Mutating a minibinder against the MSC_0621 family F1-like ATPase epsilon subunit

The starting design was an 88-residue minibinder that laid its third strand alongside a target strand and its first helix against the adjoining surface. The target was the MSC_0621 family F1-like ATPase epsilon subunit of Metamycoplasma equirhinis, possibly just one domain of it. All structures and binding effects here were inferred by computation, not observed.

Target sequence: MAKDNLEININFNKDSSLNIISGSLFAYFPETGWEKLANDSLYNFHHGVIKAIDLIAKKEFYLILKNATVEIINNIVSINSFTDKIIYKKVVKKVDLKKEIKLINEKIQNLELLKNIGMQMPQYLELENLKLEYEQLQFIQNLNLEREEQYE

Starting binder: MVYIAIVEYIDEFGRVIAYVALIGDDKEELRRQARIEVARAANAIGSAADPDRPVIVRRMQIRAADPDEVEPWDREPNARRYTRDVDN

This is the structural model for those sequences.
Amino acid sequence: MAKDNLEININFNKDSSLNIISGSLFAYFPETGWEKLANDSLYNFHHGVIKAIDLIAKKEFYLILKNATVEIINNIVSINSFTDKIIYKKVVKKVDLKKEIKLINEKIQNLELLKNIGMQMPQYLELENLKLEYEQLQFIQNLNLEREEQYE
Amino acid sequence: MVYIAIVEYIDEFGRVIAYVALIGDDKEELRRQARIEVARAANAIGSAADPDRPVIVRRMQIRAADPDEVEPWDREPNARRYTRDVDN
């Protein structure tokens, strides 16, 4: 039966949210790939990818979340993340972001050199943000994701 | 029934580097304590085990404890807490 179906509630920045009445949820783990999230679990991700399947709408979509907490109790999922609401879909064509990734990596390397001789707080914040952007581009490219038009 | 909640601490390479185990007979109390463990600053556990391997994921699940995991005194809501480093 469908007793493993989850009610999914996701809260983003700026009071944005997403609700799936009945669905399933997967998180991407570096060594094992996609892991289905089950009842009676709790996760904290610094930066990760969630795949959601809406069983009623028959849609699959992806979220790239940072500082995310996922709690699953009684088949109700509560996700809270300091992330803007951006919905991705998986595409068949290869997503090539090699040029963009290279440019971000060069900015990161330049700031890393400055770190060795002295860095101010705004530069530390910029470096952190560039690393998150680098990781996001790698997720998008490696998983063949494309930003969907605004969901709503 | 005696439950166990295992909170795994996972590094940037996807490897479990440490875990905290909570054992007791009150599932809701263990979930409450597990929530605290997941909310701890990852540096506190990672720094103690290996400061060069930062924790990027914390993962917890609650299950019935296996008979060989249970001590006679575990019949309390939050009976035991222990930590283990996975390597070394």

Binder I56, R58, M60 and I62 made backbone hydrogen bonds with target H46, N44, L42 and D40, respectively. Between them, V57 packed against target F29 and F45, and R59 formed a salt bridge with target E35. From the helix, K27 and R31 paired with target D40, R35 paired with target E71, and V38 rested on target L42. Each step mutated the reference, meaning the best design so far.

The first step was R15N, and predicted binding was weaker than in the reference. This loop arginine had only grazed target E31, and the variant could not be placed reliably. Losing a positive charge near a glutamate may have mattered, though the contact was too light to say.

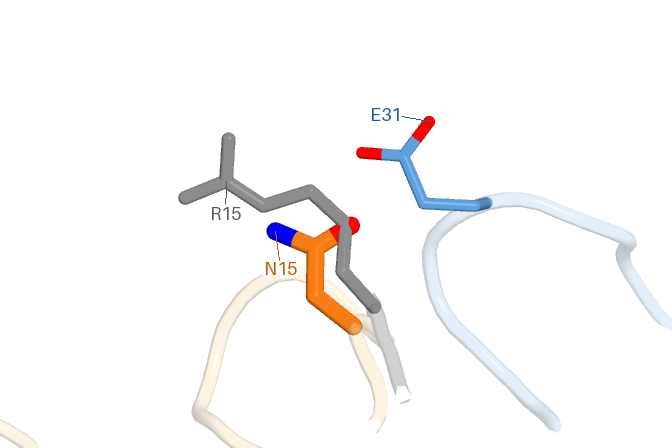
R15N near target E31, with the old side chain in gray, the new one in orange and target residues in blue. Dashes in these pictures mark polar contacts in a single prediction; only those that persist from model to model count as bonds in the text.

With R35E applied, binding was presumably much reduced. The helix arginine had lain against target L42 and E71, forming a salt bridge with the latter, and no dependable pose emerged without it. A glutamate here would trade attraction for repulsion, which probably explains the size of the loss.

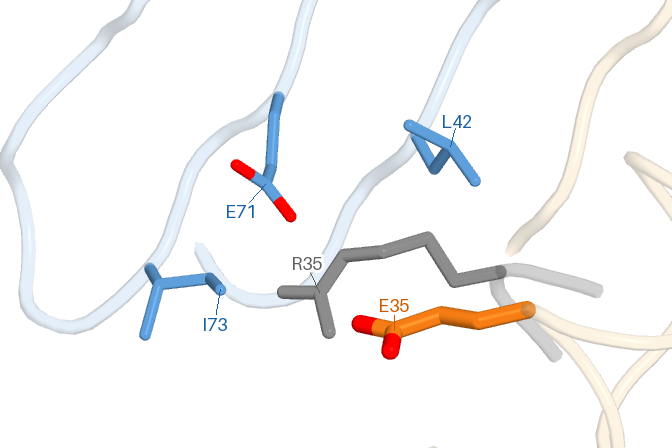
R35E with target L42, E71 and I73.

The Q61M variant was expected to bind less tightly than the reference. On the third strand, the glutamine had hydrogen-bonded to the backbone of target N39. The variant's placement was uncertain, but methionine lacks the amide for that bond and may be a poor match for this polar patch.

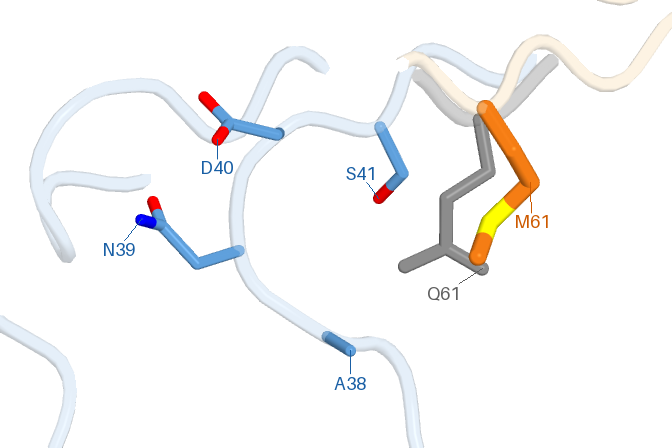
Q61M with target A38, N39, D40 and S41.

Next came G14W, which pushed predicted binding downward. The loop glycine had brushed target P30 and E31, and the tryptophan version found no convincing pose. A large ring could crowd that spot, or the loop may have needed glycine's backbone freedom.

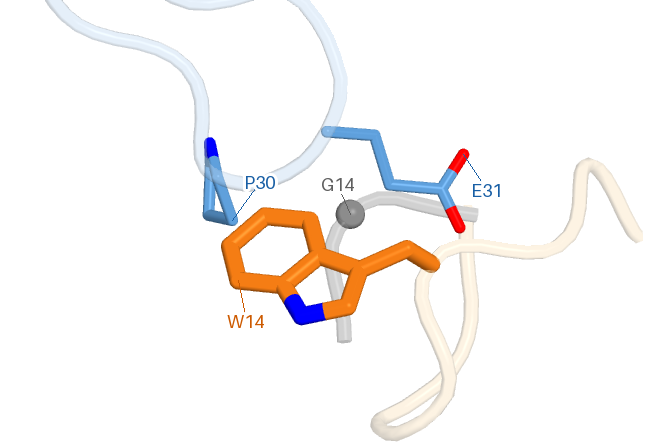
G14W near target P30 and E31, with the variant laid onto the earlier design's pose.

F13I seemed to hurt modelled binding badly. This loop residue also made only light contact with target P30 and E31, and the variant's position was again unresolved. So little contact does not explain so large a drop, though the flat ring may have supported the loop in a way that branched isoleucine could not.

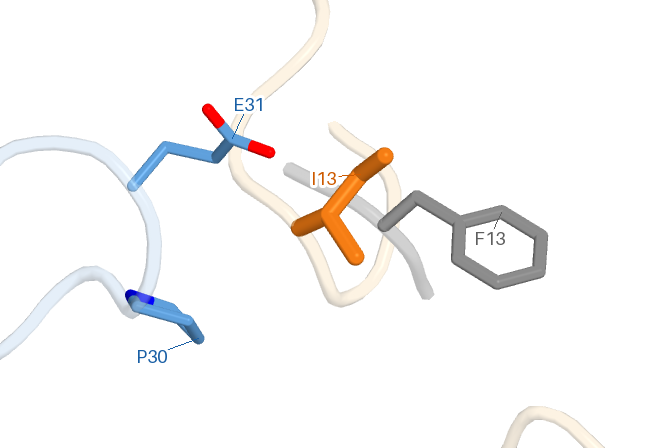
F13I near target P30 and E31.

I56T was predicted to make the binder more potent, and it became the reference. The isoleucine had made a backbone hydrogen bond with target H46, whereas the threonine had no consistent target contact. Its neighbours rearranged: V57 left target F29 and F45 and gained a backbone hydrogen bond to target N44, while R58 picked up packing on target F29 and a salt bridge with target E31. The benefit was probably indirect, perhaps from a smaller, more polar residue letting the strand settle differently.

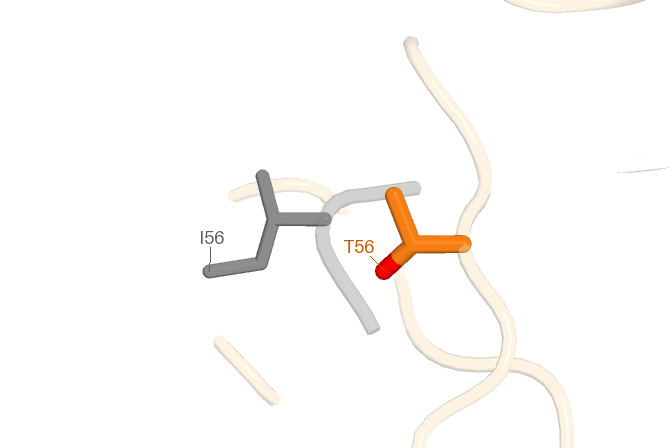
I56T, with the old binder laid onto the new pose and no target residue close enough to be drawn.

In the R58Q/Q61R variant, predicted binding was stronger than in the reference, so both mutations were carried forward. Q58 gave up the arginine's contacts with target F29 and E31, kept the backbone bond with target N44, and added another hydrogen bond to it. Position 61 went from packing on target S41 to a salt bridge with target E35. The pose shifted too: T56 made the backbone bond to target H46, and V57 returned to target F29 and F45, dropping its bond to N44. An amide facing an asparagine and an arginine facing a glutamate both make chemical sense, but their contributions could not be separated.

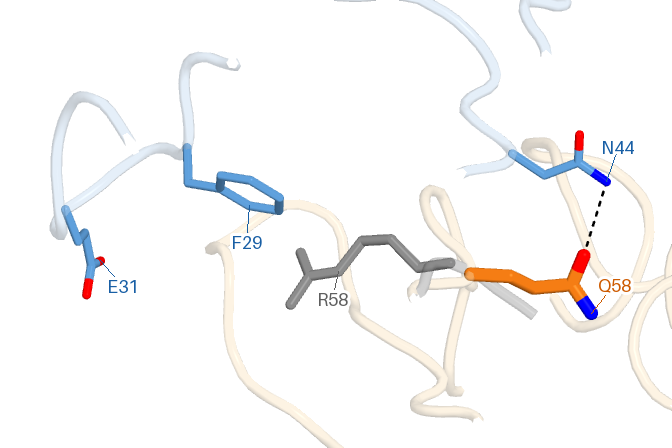
R58Q with target F29, E31 and N44.

With I62L, binding was presumably maintained, and the reference stayed as it was. Both residues made the same backbone hydrogen bond with target D40, and binder M60 gained some packing on target S41. A main-chain contact can plausibly survive a swap between similar hydrophobic side chains.

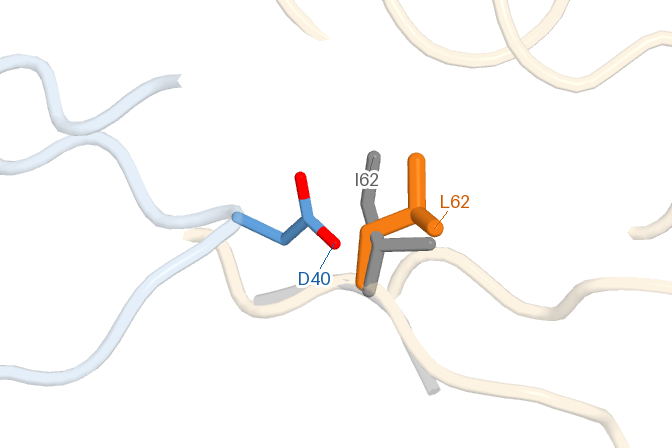
I62L with target D40.

The V2T variant was expected to bind about as well as the reference and was not kept. Neither residue at this N-terminal loop position had a lasting target contact, so the new hydroxyl apparently had little to affect.

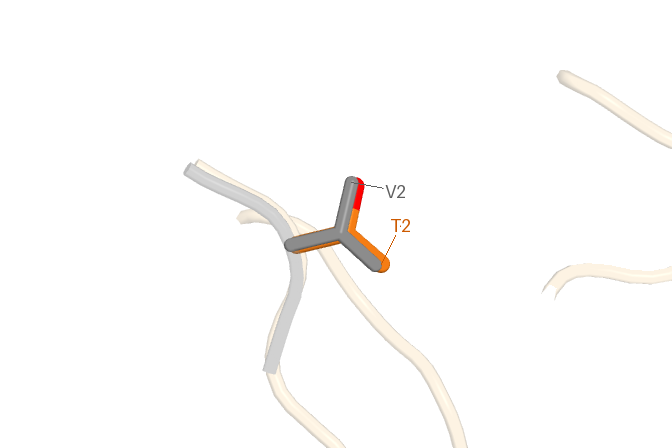
V2T, with no target residue close enough to be drawn.

R31Q/R61Q pushed predicted binding sharply downward. On the helix, R31 had formed a salt bridge with target D40 and packed against target I73, whereas Q31 managed only a hydrogen bond to D40. On the strand, Q61 lost the salt bridge with target E35 and merely skimmed target D40, S41 and Y43. Removing two positive charges from an acidic surface was the likely cause, though the share of each was unknown.

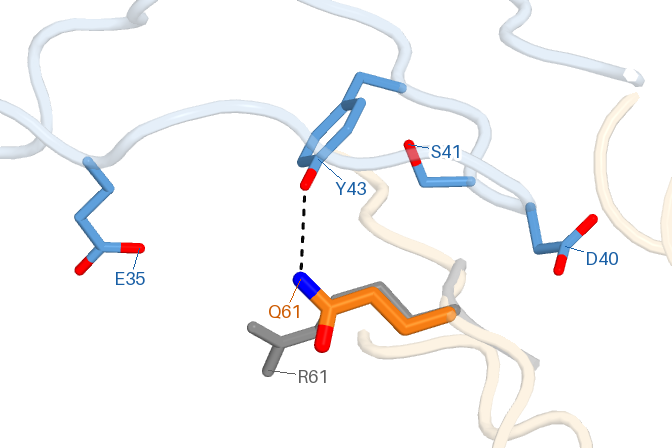
R61Q with target E35, D40, S41 and Y43.

G46N/I62V seemed to do serious harm to modelled binding. The binder's loop glycine had just reached target H46, and the asparagine made no regular contact. V62 kept the backbone bond with target D40. These small differences did not account for the result. The loop may have needed glycine, or valine may have been too small where isoleucine and leucine both served.

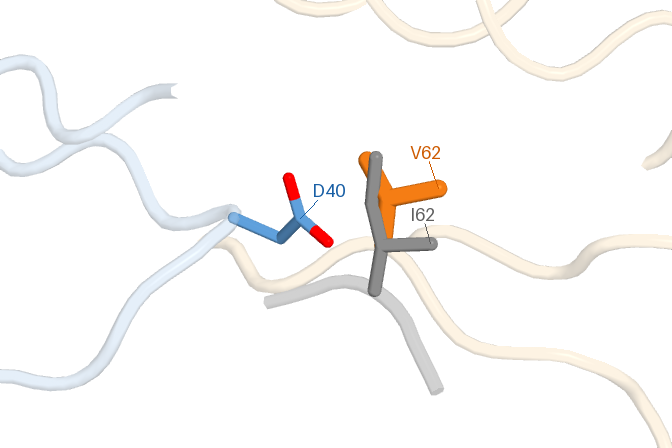
I62V with target D40.

Q58R/R59T was predicted to leave the binder far less potent, and no trustworthy pose was found. Q58 had been hydrogen-bonded to target N44, while R59 had packed against target E35 and Y43 and formed a salt bridge with E35. Threonine has neither the reach nor the charge for that role. Earlier references had carried arginine at 58, which casts suspicion on R59T, but that mutation was not tested alone.

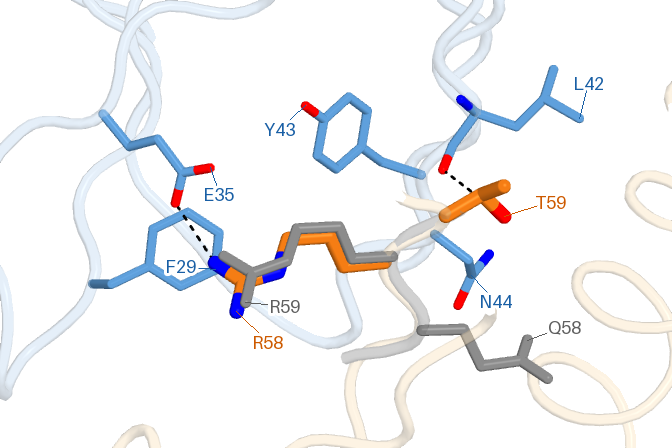
Q58R/R59T with target F29, E35, L42, Y43 and N44.

In the E12R variant, computed binding was stronger than in the reference, and the mutation was kept. Old and new residues alike only skirted target P30. The one new feature was binder D50 coming close to target E128, a like-charge pairing that would hardly help. The contacts did not explain the gain, although turning a negative charge positive could suit this acidic face at longer range.

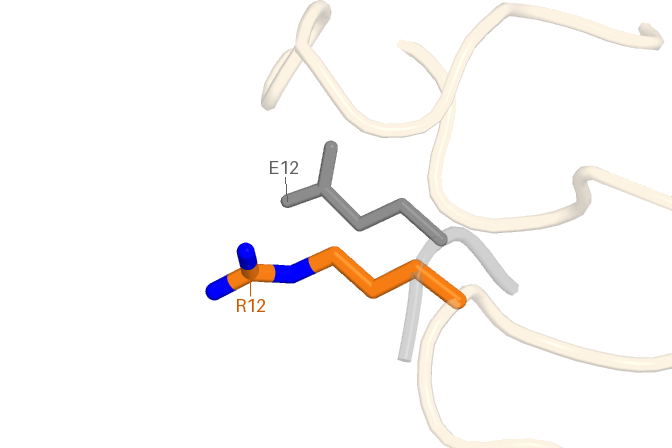
E12R, with no target residue close enough to be drawn.

With D66N applied, binding was presumably about the same, so the reference was retained. Neither version of this loop residue held a target contact. Binder D50 no longer sat close to target E128, yet nothing was gained, suggesting that this repulsion cost little and that removing an acid away from the interface was not enough to help.

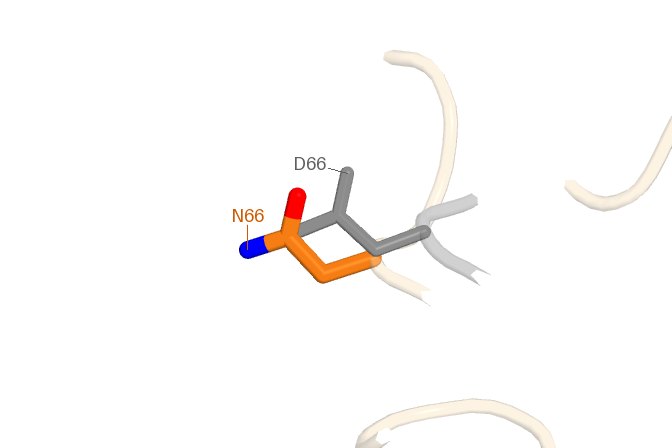
D66N, with no target residue close enough to be drawn.

The R61E variant was expected to bind far less tightly than the reference. In this reference, R61 only lightly touched target E35, D40, S41 and Y43. The glutamate stayed marginally in contact with D40 and S41, and binder I45 gained packing on target H46. Charge probably mattered more than any fixed salt bridge, since the mutation put an acid near two target acids.

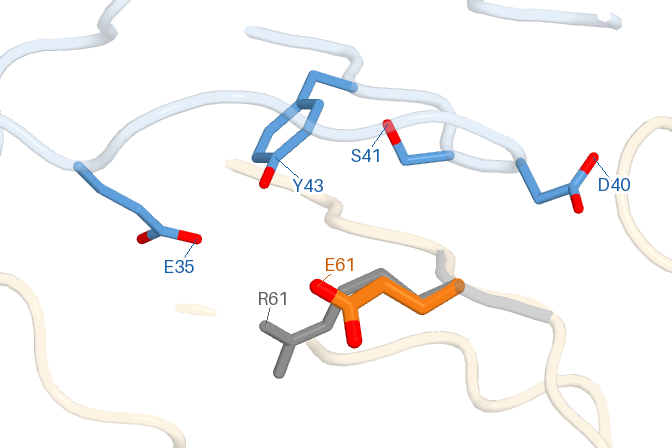
R61E with target E35, D40, S41 and Y43.

Q58D pushed predicted binding downward. Aspartate kept the backbone bond with target N44, but the glutamine's additional hydrogen bond gave way to simple packing. Farther off, binder S47, A48 and A49 lost their hydrogen bonds to E135 on a target helix. The shorter, negative side chain probably suited N44 less well and may have disturbed the seating of that loop.

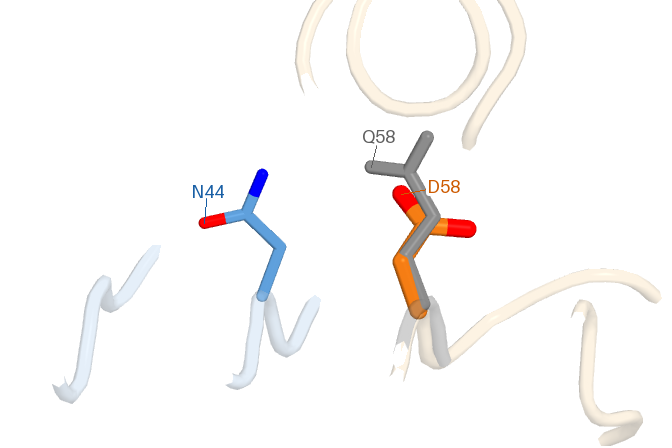
Q58D with target N44.

The best design overall was E12R/I56T/R58Q/Q61R, predicted to bind far better than the start and with a confidently modelled interface.

Final binder: MVYIAIVEYIDRFGRVIAYVALIGDDKEELRRQARIEVARAANAIGSAADPDRPVTVQRMRIRAADPDEVEPWDREPNARRYTRDVDN

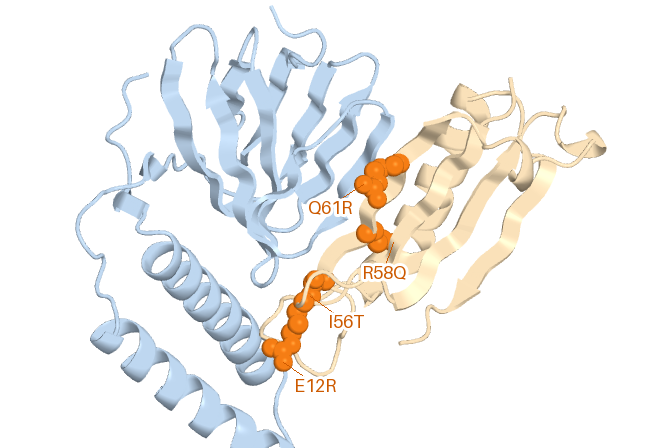
The final complex, with the target in pale blue, the binder in pale orange and side chains that differ from the start as orange spheres.

For this target, the predictions favored a strand paired through binder Q58, M60 and I62 with target N44, L42 and D40, surrounded by positive side chains: K27 and R31 at target D40, R35 at target E71, and R59 at target E35. Arginine was also preferred at 61 and 12, even without firm contacts. Hydrophobic packing came from I10 and V57 on target F29 and from V38 and M60 on target L42, while binder residues 47 to 49 hydrogen-bonded to target E135.

The models preferred glutamine to aspartate at 58 and threonine to isoleucine at 56, and accepted isoleucine or leucine at 62. They argued against acids at 35, 58 or 61, methionine at 61, and stripping arginines from the interface. They also favored keeping the binder's F13, G14 and R15, and possibly G46, however lightly those loop residues first appeared to touch the target.